Side-chain changes in a nanobody against a Phaeobacter plasmid stabilization protein

The target was a plasmid stabilization system protein from Phaeobacter, or possibly one domain of it: MAYIRKETQKCLRVDYRITPVAVEDAIHAYLDEDELARLIATLVRDPTVGRKTDEDYHHVAGDLTLRYRIHQASPDLMMVYVLRIHRRQPAPRFGGRMAQGARVVRDLALDVVKSRIAALLKEGN

The starting binder was a nanobody of 123 residues: EVQLVESGGGLVKPGGSLRLSCAASGRTFSTFYMAWFRQAPGKEREFVSAIFSSGNTEYADSVKGRFTISRDNAKNSLYLQMNSLRAEDTAVYYCAAAVMLSGSFLEEYFDYWGQGTLVTVSS

Predicted starting complex, target first:
């Protein structure tokens, strides 16, 4: 399938959307607002940074894999849809060890994530 | 599945105040934030204010300091307190909700909409 990758190299605007499932994935992967913001900013700066498989892209960052999709919404706007986030994790330990499970109870402050993405994109440009 | 109903619109003099309400019903637990938009006659719909589930807020520059968005989670309701109203605030006001976090507050990013309530600011 042909897509407009060369035009996206000239595209001035890239925006993002994050699904509720991907937000929940991020919580279960123990990401905080800064970590999630940096991952999203990476995709917005270069939507083709991941490896394309079928209709989706997969970006590997350490032990994390982000599954996302690119949509050219208009000639000057590309959308990055973050679909899933997976951390390769060892099996959970049962019993007396404090796991990152305490962070699973804490929600992500999505307004903070949004603000930090915006700040990261301004500083990088 | 989500129904939004606005109320509280009406006629008010410049400098006056008005409080809009938006009652949400149905399944709302997938939404990340709610917002007010407005559309003046002959213009495109524009963003007014948003409130996140955290309680944090954002405002369009044209309304900062005059409008206050709030929500009551127990009543599943959204409010817009509008003070120091101007003729330029005349518009149909819409309540909206989004299920995805987006980089901007474009109207096409909102999944659920009310039918609107008219606010007229006139001498």
């Amino acid at each position: 399938m042909a897509y407009i990758r060369k035009e996206t190299q000239k595209c001035l605007r890239v925006d993002y959307r994050i699904t509720p499932v991907a937000v929940e994935d991020a919580i279960h992967a123990y990401l905080d607002e800064d970590e999630l913001a940096r991952l999203i900013a990476t995709l917005v700066r270069d939507p083709t940074v991941g490896r394309k498989t079928d209709e989706d892209y997969h970006h590997v960052a350490g032990d994390l894999t982000l599954r996302y999709r690119i949509h050219q919404a208009s000639p000057d706007l590309m959308m990055v849809y973050v679909l899933r986030i997976h951390r390769r994790q060892p099996a959970p330990r049962f019993g007396g060890r404090m796991a990152q499970g305490a962070r699973v109870v804490r929600d992500l402050a999505l307004d903070v994530v949004k603000s930090r993405i915006a700040a990261l994109l301004k500083e990088g440009n | 599945e989500v129904q939004l109903v606005e109320s509280g619109g009406g006629l008010v003099k410049p400098g006056g105040s008005l409080r809009l309400s938006c009652a949400a019903s149905g399944r709302t637990f997938s939404t990340f934030y709610m917002a007010w938009f407005r559309q003046a006659p002959g213009k495109e719909r524009e963003f007014v204010s948003a409130i996140f589930s955290s309680g944090n807020t954002e405002y369009a520059d044209s309304v900062k300091g005059r409008f206050t968005i709030s929500r009551d989670n127990a009543k599943n309701s959204l409010y817009l307190q509008m003070n120091s109203l101007r003729a330029e605030d005349t518009a149909v006001y819409y309540c909206a909700a989004a299920v995805m976090l987006s980089g901007s507050f474009l109207e096409e990013y909102f999944d659920y909409w009310g039918q609107g309530t008219l606010v007229t600011v006139s001498s």

The site combined strand residues of the target, chiefly D15 to I18, L77, M79 and Y81, with T19 and the helical residues P20, V23, L110, D111, V113 and K114. In the starting model, the binder's CDR3 ran along target D15 to T19, pairing backbone to backbone with Y16 and I18. Binder F32 in CDR1 lay against target T19, P20, V23 and L110, while CDR2 met target D111 and K114. Residues are numbered sequentially along each chain, without an antibody scheme. All structures were modelled, and the effects on binding are estimates that have not been tested by experiment.

The first design carried Y109N in CDR3, and predicted binding was greatly improved. Asparagine kept the tyrosine's hydrogen bond to target D15 and its backbone hydrogen bond with R17, but gave up packing against R17 and M79. Elsewhere, binder L101 reached target V113, binder G103 gained a backbone hydrogen bond to D15, and binder S102 lost its bond to R17. The smaller polar residue may have let the loop settle more closely. The change was kept.

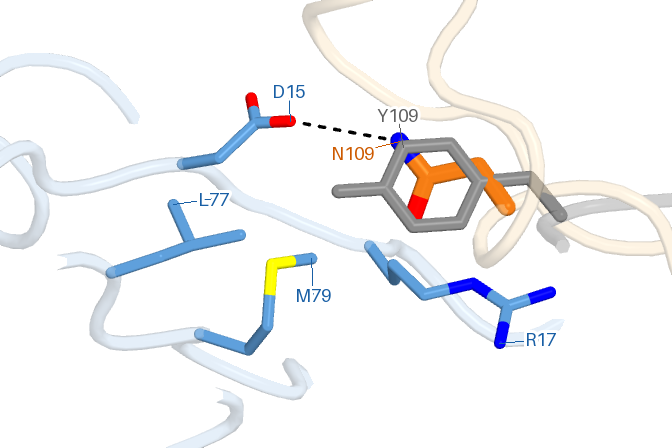
Y109N with target D15, R17, L77 and M79, showing the old side chain in gray, the new one in orange and target residues in blue. These views use one predicted model apiece and draw its polar contacts as dashes; only those that persist from model to model count as bonds in the text.

L101F, also in CDR3, came out far behind the best design so far in the prediction. The leucine had paired its backbone with target I18 and fitted its side chain among I18, L110, V113 and K114. With phenylalanine, the binder could not be placed reliably, perhaps because the rigid ring was too large for that space.

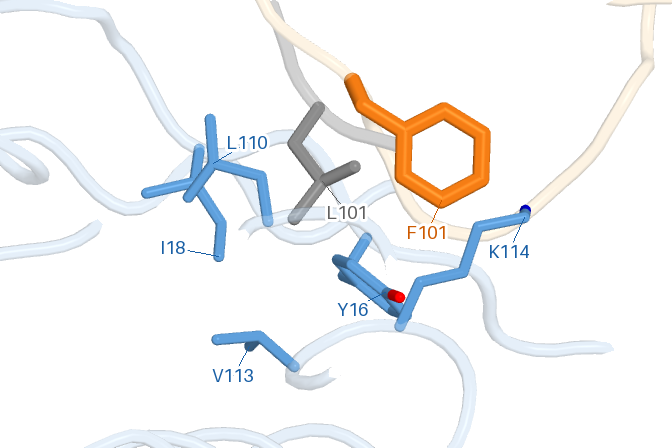
L101F laid onto the earlier design's pose, with target Y16, I18, L110, V113 and K114.

N109W was computed to be strongly unfavorable. The asparagine had hydrogen bonded with target D15 and R17, whereas tryptophan yielded no dependable model of the complex. Like the comparison with tyrosine, this suggested that a large aromatic group suited the position poorly.

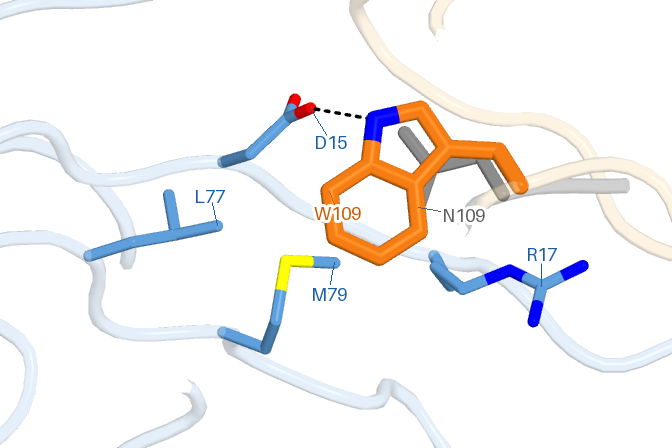
N109W beside target D15, R17, L77 and M79.

L101W was predicted to impair binding severely. No convincing arrangement emerged, so the new contacts were unknown. Tryptophan is bulkier still than phenylalanine and probably could not occupy the leucine's place between target I18 and the helix bearing L110 and V113.

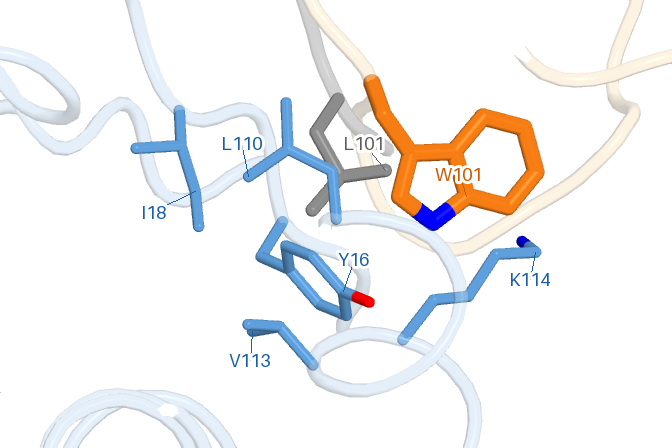
L101W superimposed on the earlier design's pose, among target Y16, I18, L110, V113 and K114.

With L101R, predicted binding was sharply reduced, and the binder's placement was again uncertain. Arginine would bring a long, charged side chain into the leucine's largely nonpolar surroundings, close to the positive target K114. Size or charge could have been responsible, and leucine was retained.

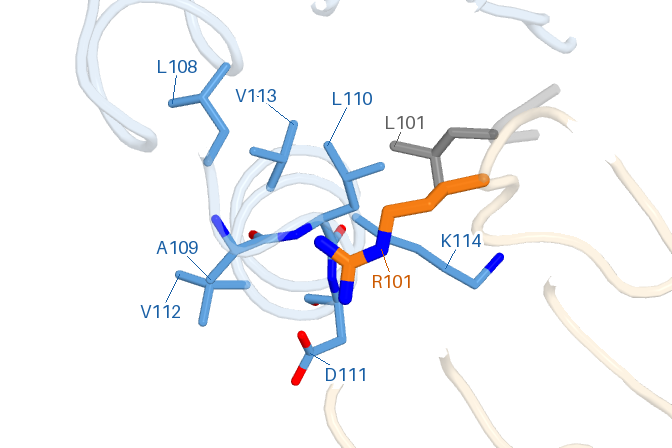
L101R laid onto the earlier design's pose, alongside target residues L108 to K114.

N56S, in CDR2, came out ahead in the prediction. Serine hydrogen bonded to target D111 and rested against it, as asparagine had done. A short hydroxyl side chain is a good partner for a carboxylate, but the unchanged contacts did not explain the gain. The best design so far now held Y109N and N56S.

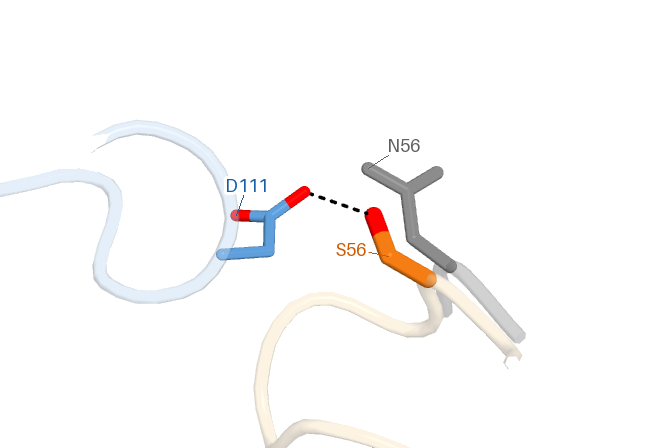
N56S next to target D111.

L101F was made again on this background, and predicted binding was greatly reduced. This time contacts could be examined: the ring kept the leucine's partners and added target Y16. However, binder S102 and G103 lost their backbone hydrogen bonds to target K114, and G103 also lost its bond to D15. New contacts formed from binder E58 to target K114 (a salt bridge), binder S104 to D15 and binder N109 to R17, without making up the difference. The ring seemed to fit only by disturbing the neighboring loop.

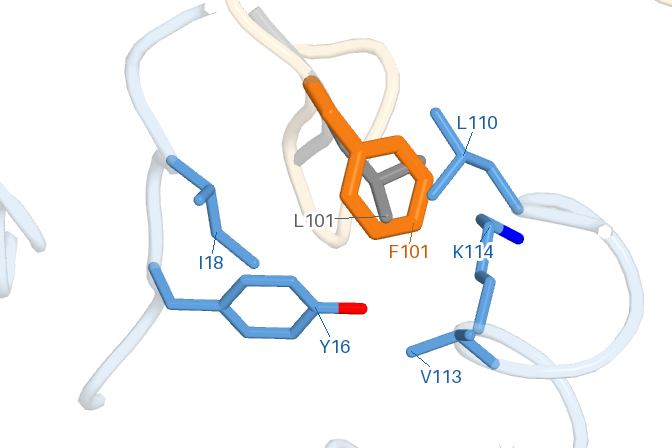
L101F among target Y16, I18, L110, V113 and K114.

F52K, in CDR2, was computed to be highly unfavorable. The phenylalanine had lain against target L110, D111 and K114, while the lysine design had no well-defined position on the target. Although lysine might have paired with target D111, it removed a broad packing surface and put a like charge near K114, either of which could account for the result.

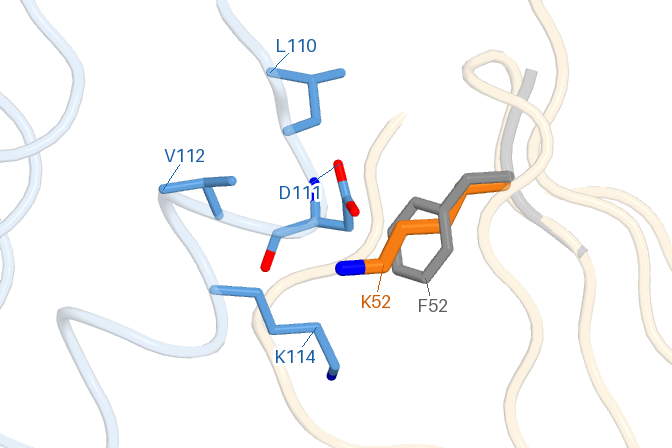
F52K overlaid on the earlier design's pose, with target L110, D111, V112 and K114.

E108I, in CDR3, was predicted to improve binding. Glutamate had packed against target L77, whereas isoleucine only grazed R17, A73 and L77, and the adjacent binder N109 gained packing against R17. With such light direct contact, the benefit may have come from removing a charge beside a nonpolar patch or from better seating of the loop. E108I was carried forward with Y109N and N56S.

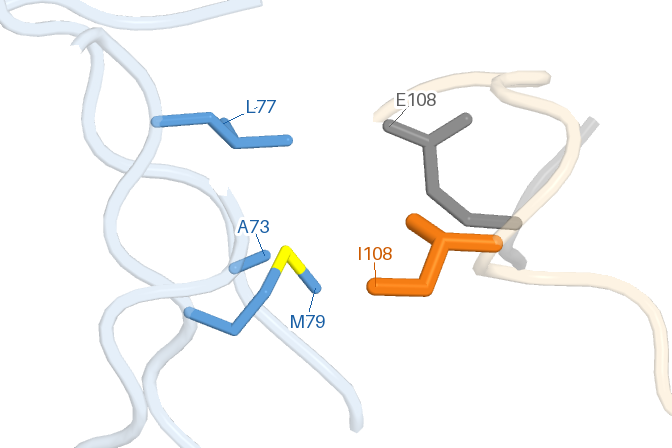
E108I near target A73, L77 and M79.

The design with N109E fell far behind in the prediction. Asparagine had bonded with target D15 and R17 and leaned on the latter, but glutamate gave no trustworthy complex. Its side chain cannot donate a hydrogen bond as the amide does, and repulsion from D15 plausibly outweighed any attraction to R17.

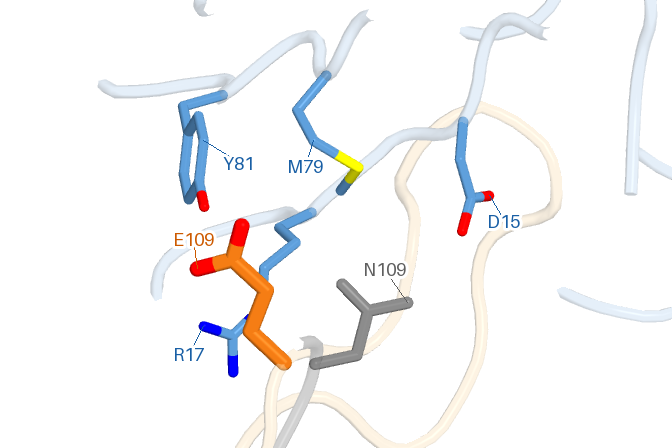
N109E laid onto the earlier design's pose, with target D15, R17, M79 and Y81.

I108L left predicted binding essentially unchanged. Leucine rested on target M79 in place of isoleucine's glancing contacts with R17, A73 and L77. The position appeared to accept either aliphatic shape, and isoleucine stayed.

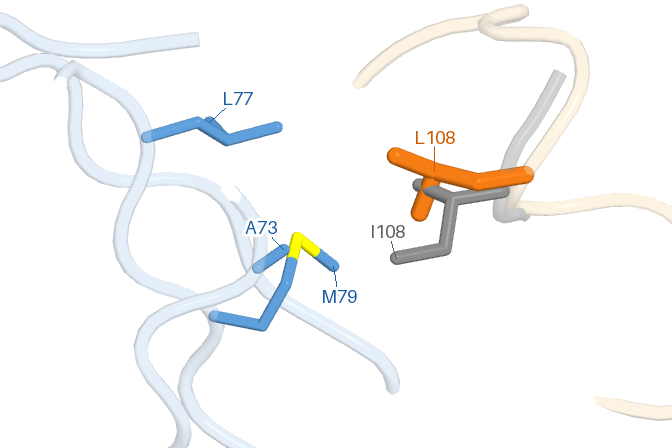
I108L beside target A73, L77 and M79.

M100I, in CDR3, was predicted to impair binding greatly. Methionine had stretched across target R17, I18, T19 and Y81, while isoleucine reached only R17 and P20. Binder F32 also lost its packing against target P20 and V23. A hydrogen bond from binder S54 to target D111 and contact between binder L101 and target Y16 did not compensate. A shorter side chain branched near the backbone probably could not follow this surface as the flexible methionine did.

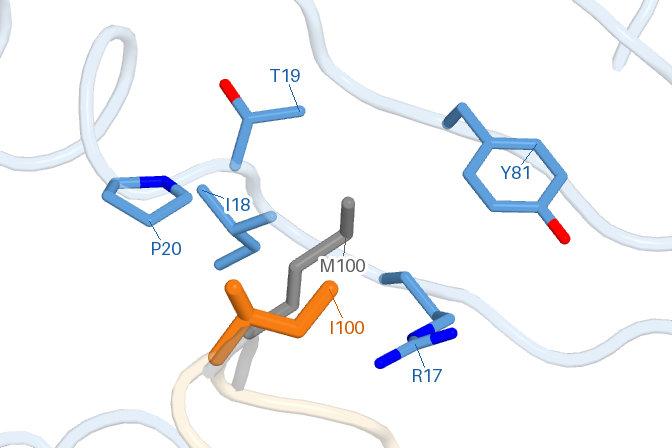
M100I with target R17, I18, T19, P20 and Y81.

S104N, further along CDR3, came out about level with the best design so far in the prediction. Asparagine preserved serine's hydrogen bonding to target D15, including the backbone bond, and exchanged packing against M1 for packing against D15. Either small polar residue seemed adequate, and the change was not adopted.

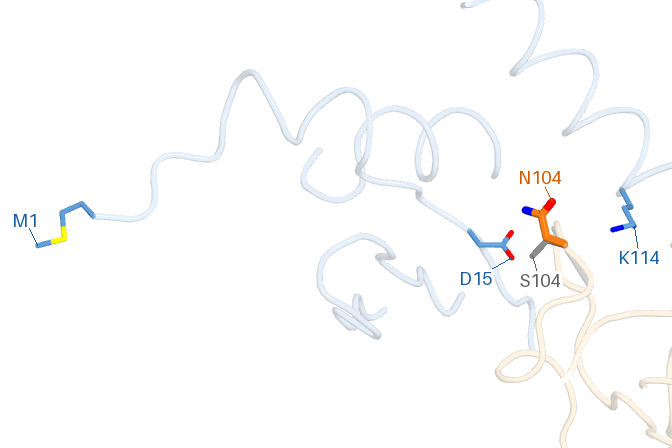
S104N near target M1, D15 and K114.

N109F greatly reduced predicted binding. Phenylalanine has no side-chain group to replace the asparagine's hydrogen bond to target D15, and the model did not settle on a binding mode. The added bulk beside target R17 may also have mattered, as the other aromatic residues suggested.

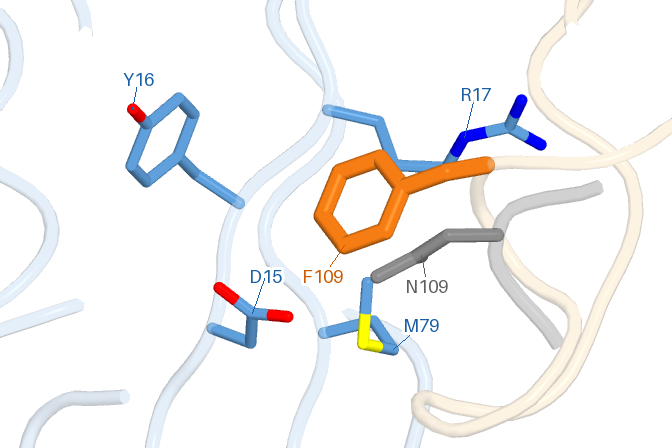
N109F superimposed on the earlier design's pose, with target D15, Y16, R17 and M79.

F32L, in CDR1, was computed to be roughly neutral. The ring had covered target P20, V23 and L110, whereas leucine made no persistent contact with the target. Binder V99 picked up target P20, and binder L101 lost V113. The ring's contacts therefore appeared dispensable or partly replaceable, although F32 remained in the design.

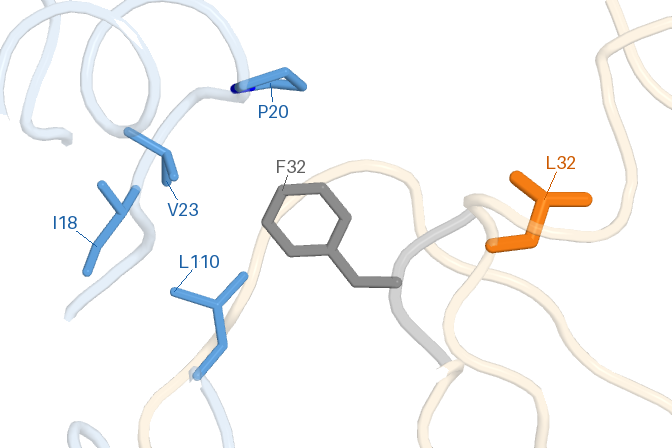
F32L with target I18, P20, V23 and L110.

N109Y, which restored the starting residue, came out far behind in the prediction. Tyrosine had bonded with target D15 and R17 in the starting model, much as asparagine did, but on this background the complex could not be modelled with confidence. The reversal supported the inference that small size mattered here as well as hydrogen bonding.

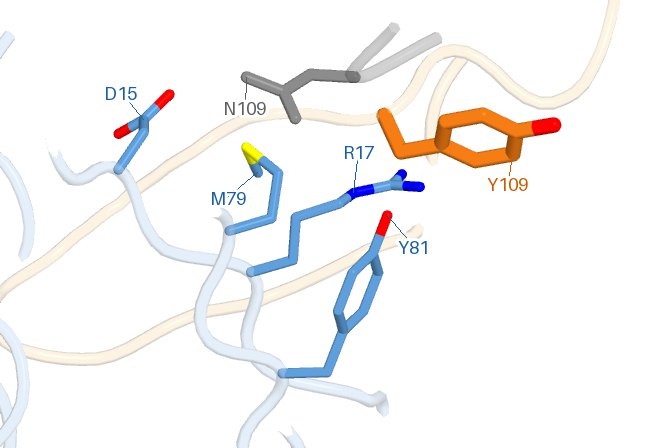
N109Y overlaid on the earlier design's pose, with target D15, R17, M79 and Y81.

With F52W, predicted binding was about the same. Tryptophan kept the packing against target D111 and K114 and added L110, while binder S102 and G103 lost their backbone hydrogen bonds to K114. The gain and the losses may have offset each other, and phenylalanine was retained.

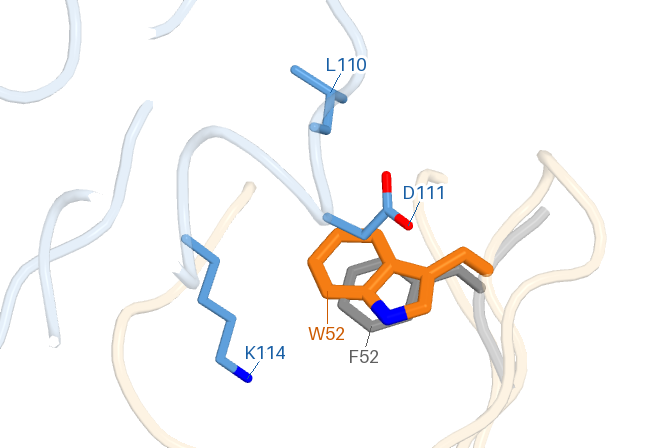
F52W against target L110, D111 and K114.

The best design overall combined N56S, E108I and Y109N. It came out far ahead of the starting nanobody in the prediction, and its interface was modelled with confidence.

Its sequence was: EVQLVESGGGLVKPGGSLRLSCAASGRTFSTFYMAWFRQAPGKEREFVSAIFSSGSTEYADSVKGRFTISRDNAKNSLYLQMNSLRAEDTAVYYCAAAVMLSGSFLEINFDYWGQGTLVTVSS

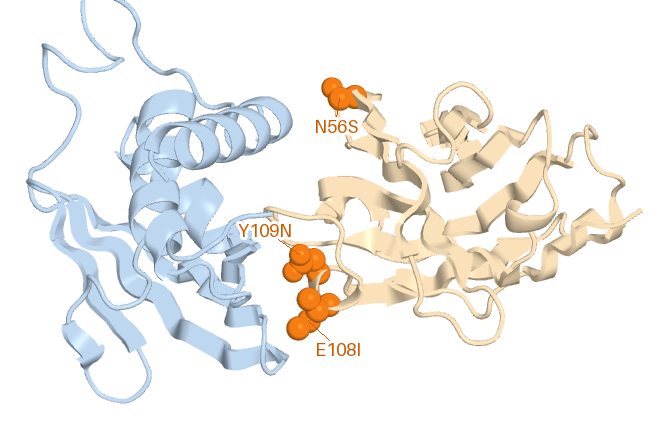
The whole final complex, with the target in pale blue, the binder in pale orange and the side chains changed by N56S, E108I and Y109N as orange spheres.

Taken together, the predictions favored a binder whose CDR3 followed the target strand closely, with binder L101 and G103 pairing with the backbones of target I18 and Y16, and the backbones of binder S102 and G103 bonding to target K114. Binder position 100 was best served by a long, flexible methionine across target R17 to T19 and Y81, and position 101 by a leucine between strand and helix. Position 109 called for a small, neutral, polar asparagine beside target D15 and R17. In the final model, the binder's own D111 also formed a salt bridge with target R17, although its contribution was never tested.

Around this core, the predictions favored an aromatic residue at binder position 52, serine over asparagine at 56, and an aliphatic residue over glutamate at 108. They accepted serine or asparagine at 104 and phenylalanine or leucine at 32. The choices to avoid, as computed, were aromatic rings at 101 or 109, arginine at 101, lysine at 52, glutamate at 109 and isoleucine at 100. Every predicted gain came without enlarging a side chain, which suggested that this site rewarded a close fit more than added bulk.